User: How does this 63-residue minibinder sit on its target, a LysR family transcriptional regulator from Paenibacillaceae?

Target: MSIWLIGSLEGGYFVELRQLEYFIQICKSGSFTKAKEELGVTQPTLSQQIRVLEDENNIPLFDRVNRGVEVTEAGKVLLNKGNAIMELLEEVRNEIHNRRHKTIESISIGC

Starting design: SPDDEIEILLIELFVEIARENPPLADVILRALRKFYERNGNSPEAEEAFEEAVREIREIARAA

This is the structural model for those sequences.
């Protein structure tokens, strides 16, 4: 049995940044239909990526209800912490920008 | 618990981003530490955090 099939912390969880971005937009928009429009993707693509995220990690993020989708308890946690990650990733982008401005004196010998 | 599972999931996201962007691993590691400082409180998340730190540091060393 591979380590990935044991369900341990070493192999239990996987997420792509795109999947997190899709999840956050669905919560902001209140529906899959509005979120797909904001993201510029098809609804099958959006739904499939959410399903992959939920199924691969065995973590349901939405419930189906009569008035649309409702966010599960795990979904509420993902939204809150996901927003924090998006903030931190913006700091990474700023750091990359700063490194580009610092590099002139570090020109490699191959120049 | 949902808190633990989601926190571990998001710690793994930092590892994935570092794997895709090895020259940025040191910056990504700093972001992971800030995330954990704000959010990490469970024994399971701590183990995942320490493993992620080790993996991202290895990526940074090899880059």
């Amino acid at each position: 049995m591979s380590i990935w099939l044991i369900g341990s912390l070493e192999g239990g969880y996987f997420v792509e940044l795109r999947q997190l971005e899709y999840f956050i937009q669905i919560c902001k928009s209140g529906s899959f239909t509005k979120a797909k429009e904001e993201l510029g993707v098809t609804q099958p693509t959006l739904s499939q990526q959410i399903r992959v995220l939920e199924d691969e990690n065995n973590i349901p993020l939405f419930d189906r209800v009569n008035r649309g989708v409702e966010v599960t308890e795990a979904g509420k946690v993902l939204l809150n912490k996901g927003n924090a990650i998006m903030e931190l990733l913006e700091e990474v982008r700023n750091e990359i920008h700063n490194r580009r401005h610092k590099t002139i004196e570090s020109i490699s010998i191959g120049c | 618990s949902p808190d633990d599972e989601i926190e571990i999931l998001l710690i793994e996201l930092f590892v994935e981003i570092a794997r895709e962007n090895p020259p940025l691993a040191d910056v990504i590691l700093r972001a992971l530490r800030k995330f954990y400082e704000r959010n990490g409180n469970s024994p399971e998340a701590e183990e995942a955090f320490e493993e992620a730190v080790r993996e991202i540091r290895e990526i940074a060393r090899a880059a």

Model: The binder's first helix lays Ile6, Leu9, Leu10, Leu13 and Phe14 across a largely hydrophobic surface, including the target's Tyr13–Val15 loop, Leu78 and Ile85. Its second helix follows the target's helix from Lys81 to Arg99, adding salt bridges. All structures and outcomes here come from prediction, not from experiment. Each mutant is compared with the parent sequence, the best design up to that point.

User: What does V27A+A31G do? Binder Val27 rests against the target's Val92 and Glu95, and Ala31 grazes its Leu88 and Val92.

Model: Computed binding goes down. Ala27 keeps only target Val92, and Gly31 only brushes target Leu88. Both mutations remove packing surface, and glycine may also loosen the helix.

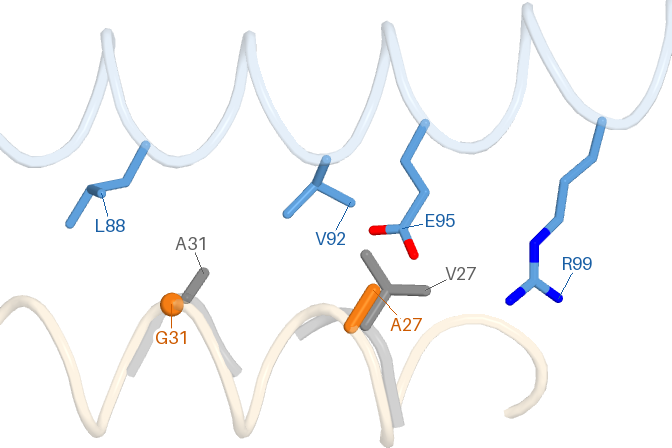
V27A+A31G near target Leu88, Val92 and Glu95, with old side chains gray, new ones orange and target residues blue. The close-ups each come from a single predicted structure, whose polar contacts are dashed; the discussion ignores those that don't recur across predictions.

User: And L13V? Binder Leu13 contacts the target's Val15, Glu16, Leu17 and Ile85.

Model: It is strongly disfavored by the calculation, which finds no reliable pose. Valine is shorter and branches next to the backbone, so it probably cannot bridge the target's loop and helix as leucine does.

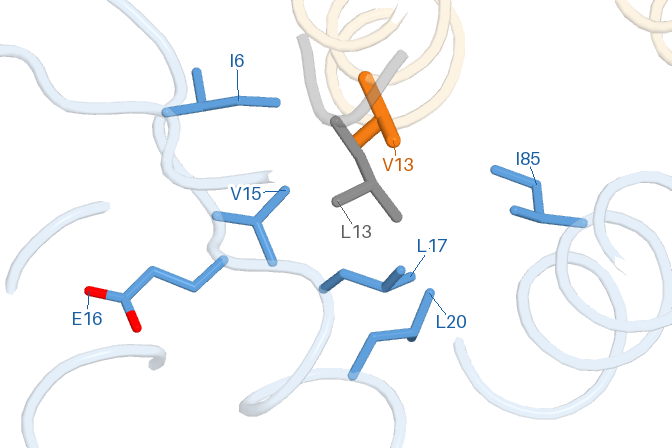
L13V with target Val15, Glu16, Leu17 and Ile85.

User: What about I6M+I8Y? Binder Ile6 nestles among target Ile59, Ala74, Val77 and Leu78, while binder Ile8 touches target Tyr13.

Model: Computed binding drops sharply, and the binder has no dependable placement. Flexible methionine may fit less snugly, or tyrosine may crowd the target's loop; the effects cannot be separated.

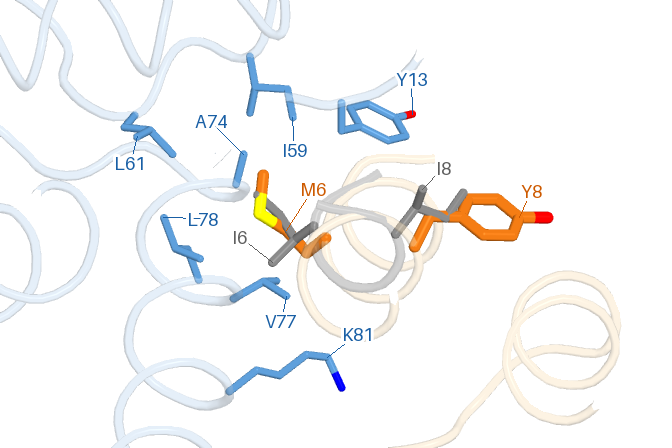
I6M+I8Y with target Tyr13, Ile59, Val77 and Leu78.

User: How does L24A fare? Leu24, in the binder's second helix, leans on target Ile96.

Model: It is predicted to improve binding and joins the parent sequence. Ala24 still touches target Ile96, so the contacts don't explain the gain. A smaller side chain may let the helices settle together more easily.

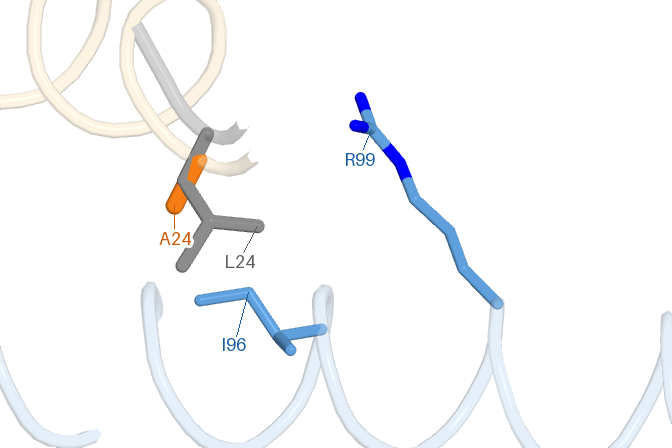
L24A beside target Ile96 and Arg99.

User: What happens with L10F+I28Q? Binder Leu10 lies against target Leu78, Lys81 and Ile85, and binder Ile28 skims target Val92.

Model: The pair is predicted to impair binding severely, leaving no credible pose. The ring may overfill leucine's space, or polar glutamine may disturb packing around binder position 28.

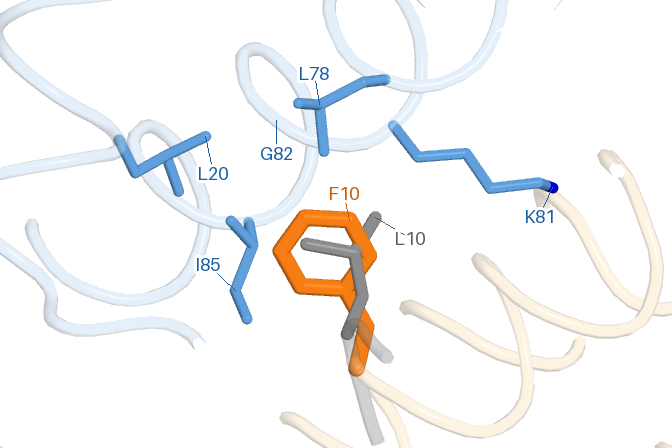
L10F among target Leu78, Lys81, Gly82 and Ile85.

User: And L9M+A24G? Binder Leu9 meets target Tyr13 and Val15, and binder Ala24 meets target Ile96.

Model: Computed binding is essentially unchanged, so the parent sequence stays. Met9 also reaches target Asn57 and Leu78, while Gly24 nearly loses target Ile96. A gain may offset a loss, or both may matter little.

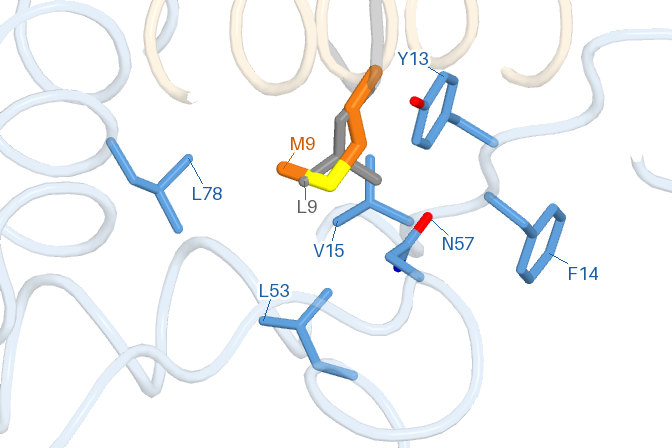
L9M with target Tyr13, Val15, Asn57 and Leu78.

User: What does E51R do? Glu51, in the binder's third helix, has no lasting target contact.

Model: The calculation is about indifferent, and the mutation is not kept. Arg51 also stays off the target, which probably explains why reversing the charge matters little. Binder Leu9 picks up target Asn57 without evident benefit.

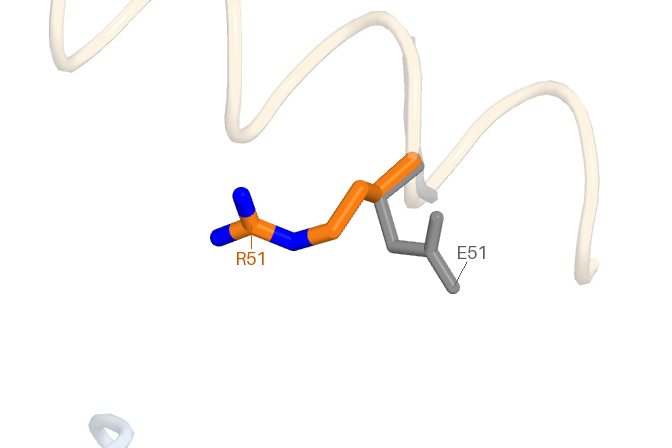
E51R, with no target residue near enough to draw.

User: What about D3Q+L10Y? Binder Asp3 touches target Val77, and binder Leu10 sits against target Leu78, Lys81 and Ile85.

Model: Computed binding falls steeply, with no trustworthy pose. Both mutants with a ring at binder position 10 behave this way, suggesting limited room, although each carries a second mutation.

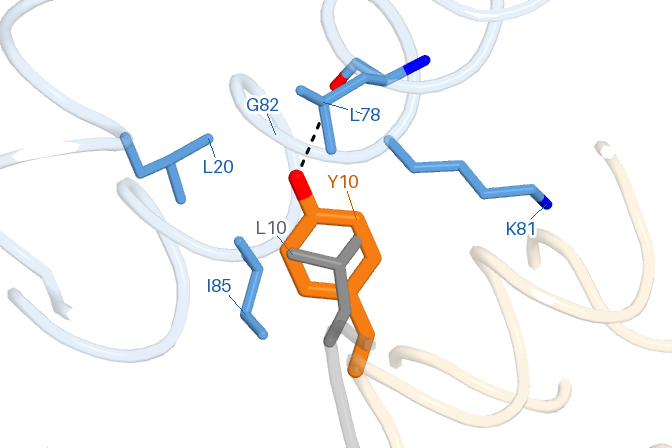
L10Y among target Leu78, Lys81, Gly82 and Ile85.

User: How about I6M+R38V? Binder Ile6 contacts target Ile59, Val77 and Leu78, and binder Arg38 just reaches target Leu88.

Model: This mutant is disfavored by the calculation. Met6 keeps the same partners, Val38 loses touch with the target, and binder Leu10 gains target Leu20. The contacts explain little; methionine's flexibility or valine's low helix propensity could be the cost.

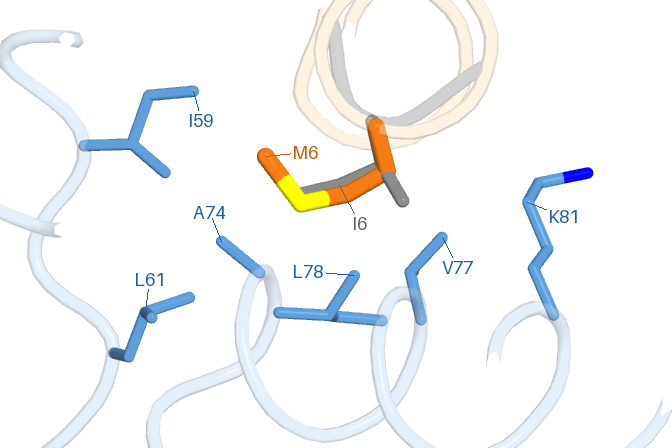
I6M with target Ile59, Val77 and Leu78.

User: And P2W+L13Y? Binder Pro2 touches target Ala74, and binder Leu13 spans target Val15, Glu16, Leu17 and Ile85.

Model: Together they are predicted to impair binding. Trp2 gathers many partners, including a hydrogen bond to target Ala74's backbone, but the binder's Tyr13 loses target Val15 and Glu16. The pose shifts, pulling binder Ile6 off target Ile59 and Val77. The bulky rings seem to gain contacts at the expense of the original fit.

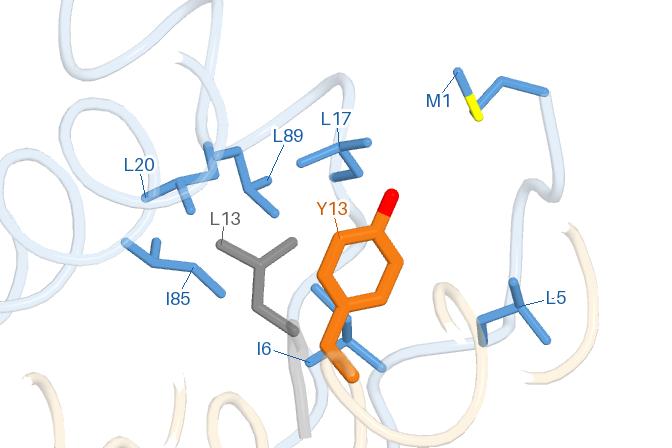
L13Y with target Leu17, Leu20, Ile85 and Leu89.

User: What does D26E+F35L do? Binder Asp26 forms a salt bridge with target Arg99, and binder Phe35 presses on target Ile85.

Model: Computed binding goes far down. Glu26 loses the salt bridge despite keeping the charge, while Leu35 still touches target Ile85. The acid's length may matter, as may the ring's broad surface.

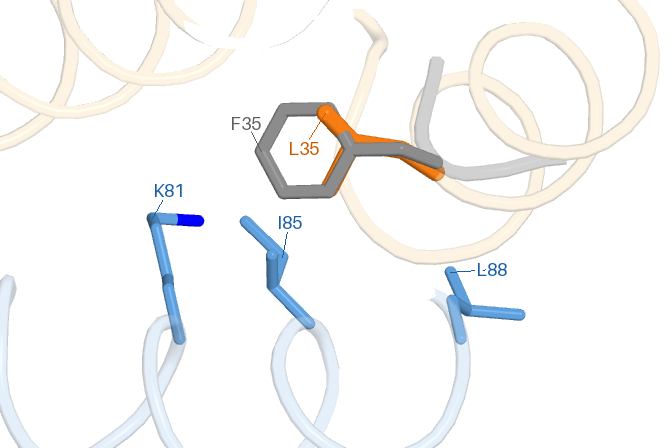
F35L with target Lys81, Ile85 and Leu88.

User: What about E5I? Binder Glu5 lightly brushes target Tyr13 and Ile59.

Model: Predicted binding holds about level, and the parent sequence stands. Ile5 packs against both residues, but extra hydrophobic contact apparently buys little at what is probably an exposed edge.

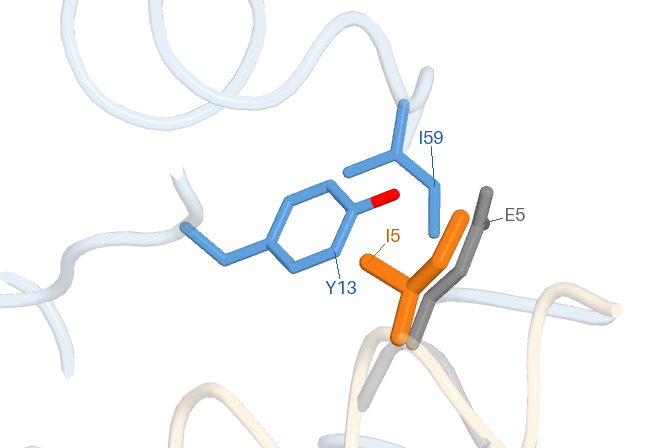
E5I beside target Tyr13 and Ile59.

User: And L13K+E16L? Binder Leu13 contacts target Val15, Glu16, Leu17 and Ile85, and the binder's own Glu16 rests on target Phe14.

Model: The calculation disfavors it. Lys13 trades its packing for a hydrogen bond to target Glu16's backbone, and Leu16 moves onto that same residue. The pose shifts, and binder Leu9 loses target Tyr13 and Val15. A charge probably suits the hydrophobic site at binder position 13 poorly.

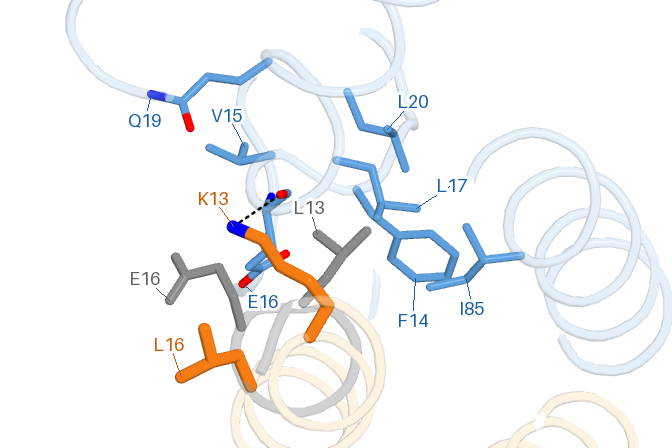
L13K+E16L with target Phe14, Val15, Glu16 and Leu17.

User: How does E16R+V27A fare? Binder Glu16 touches target Phe14, and binder Val27 touches target Val92 and Glu95.

Model: Computed binding goes up, and both mutations enter the parent sequence. Arg16 keeps target Phe14 and adds a salt bridge to target Glu16, while Ala27 retains only target Val92. Placing a positive charge near that acid is a plausible reason, though neither mutation is seen alone. Evidently V27A can be tolerated, which casts suspicion on A31G in the earlier pairing.

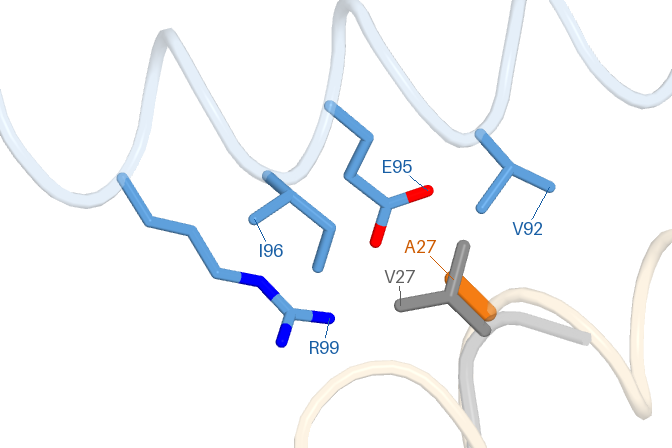
V27A with target Val92, Glu95 and Ile96.

User: What about F14V+R16Y? Binder Phe14 lies on target Ile85, and binder Arg16 engages target Phe14 and Glu16.

Model: A large loss of binding is predicted. Val14 still touches target Ile85, but Tyr16 holds no stable contact, and the binder's second helix loses target Leu88, Val92 and Ile96. The missing salt bridge and valine's smaller size may both contribute.

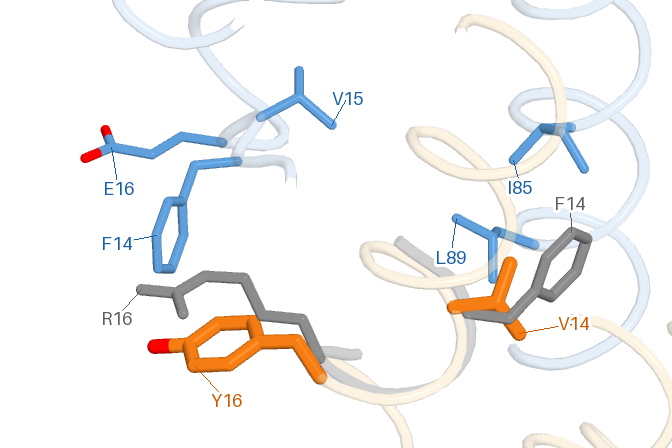
F14V+R16Y with target Phe14, Glu16, Ile85 and Leu89.

User: And I6V+L10V? Binder Ile6 contacts target Ile59, Val77 and Leu78, and binder Leu10 contacts target Leu78, Lys81 and Ile85.

Model: Computed binding declines. Val6 keeps its partners and adds target Ala74, but Val10 retains only target Ile85, and binder Asn39 loses its hydrogen bond to target Lys81. Valine looks too short for position 10, just as rings look too large.

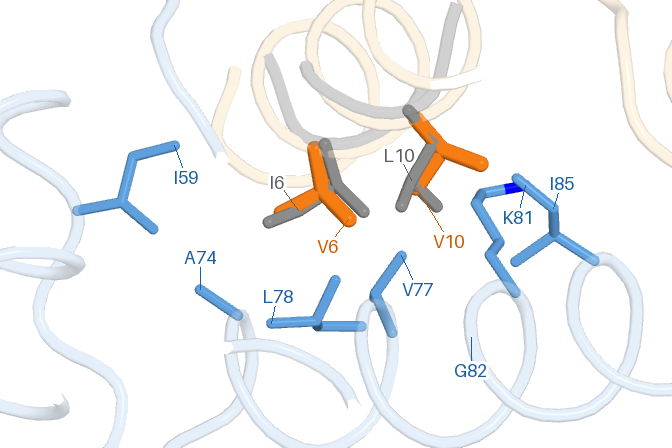
I6V+L10V with target Ile59, Leu78, Lys81 and Ile85.

User: What does F14L+E47R do? Binder Phe14 sits on target Ile85, while Glu47, in the binder's third helix, makes no steady contact.

Model: This mutant is favored by the calculation and becomes the parent sequence. Leu14 reaches both Ile85 and Leu89 of the target, and binder Glu7 gains a salt bridge to target Lys81. Leucine may fit this aliphatic surface better, although Arg47, still off the target, could help indirectly.

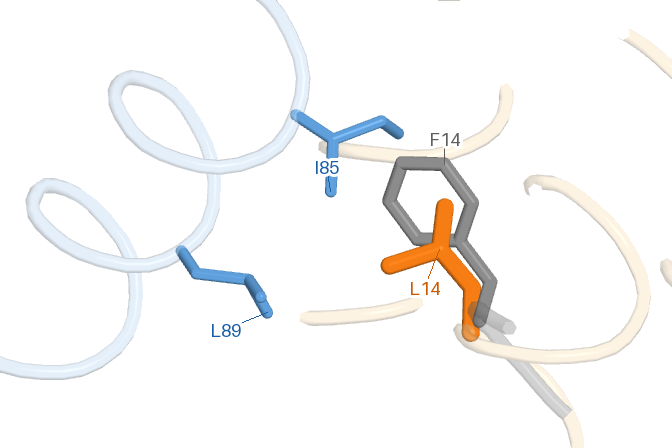
F14L beside target Ile85 and Leu89.

User: How about K34R+F35Q? Binder Lys34 lies along target Leu88 and pairs with target Glu91, and binder Phe35 covers target Lys81 and Ile85.

Model: It is heavily disfavored by the calculation. Arg34 keeps the salt bridge but leaves target Leu88, Gln35 only grazes target Ala84, and binder Asp26 loses target Arg99. Both mutants that remove the Phe35 ring fare much worse, suggesting it matters, though neither isolates it.

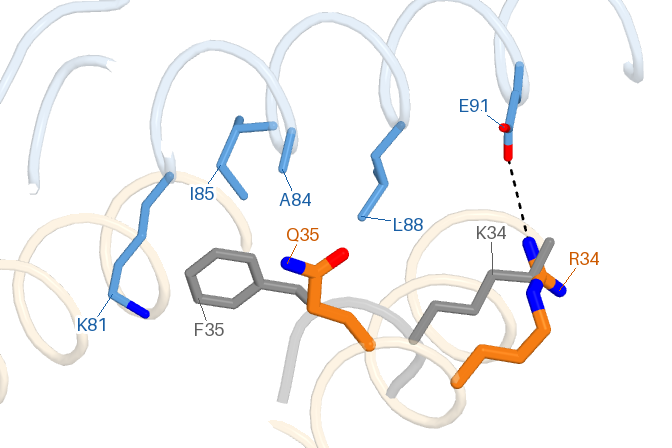
K34R+F35Q with target Ala84, Ile85, Leu88 and Glu91.

User: And L13I+P23I? Binder Leu13 now contacts target Val15 and Leu17, and binder Pro23's backbone hydrogen-bonds to target Arg99.

Model: The pair is predicted to impair binding. Ile13 touches only target Glu16, Ile23 loses the hydrogen bond, and the pose shifts, loosening the hold on the target's Tyr13 and Val15. As with valine, branching near the backbone may fit poorly at position 13, though P23I could share the blame.

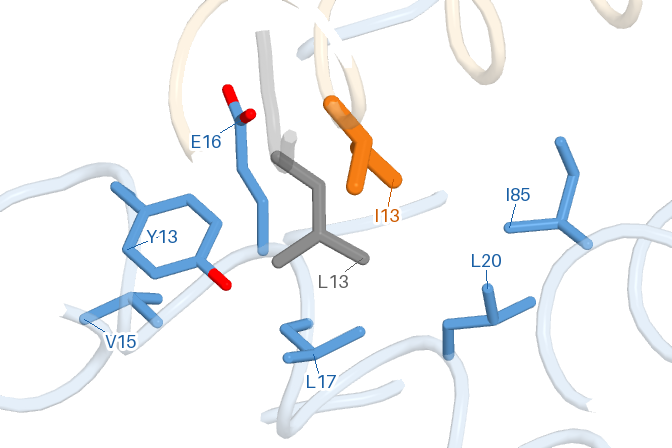
L13I with target Val15, Glu16, Leu17 and Ile85.

User: Which design comes out best overall?

Model: The one carrying F14L+E16R+L24A+V27A+E47R, which has a confidently modelled interface and far better computed binding than the start.

Final design: SPDDEIEILLIELLVRIARENPPAADAILRALRKFYERNGNSPEAERAFEEAVREIREIARAA

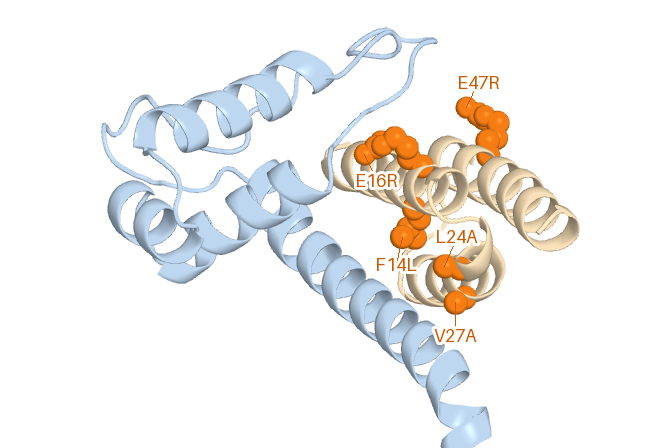
The final complex, with the target pale blue, the binder pale orange and side chains that differ from the start as orange spheres.

User: So what does this target want from a binder?

Model: The predictions favor well-fitted aliphatic side chains on the binder's first helix: Ile6 against target Ile59, Val77 and Leu78, Leu10 against target Leu78 and Ile85, Leu13 against target Val15 and Leu17, and Leu14 against target Ile85 and Leu89. On the second helix, they favor aromatic Phe35 over target Lys81 and Ile85, and a small alanine at position 24, with alanine also accepted at 27.

Around this core, the favored design pairs binder Glu7, Asp26, Arg30 and Lys34 with target Lys81, Arg99, Glu95 and Glu91, respectively. Binder Arg16 suits the target's loop, although in the final model it hydrogen-bonds to target Val15's backbone instead of forming the salt bridge.

The calculations argue against replacing binder Leu13, putting rings or valine at position 10, and giving up Phe35 or the Asp26 salt bridge. Only L13V isolates one of these penalties, so the rest are inferences from paired mutations. Extra contacts alone bring little predicted benefit, especially when they move the binder off the target's loop.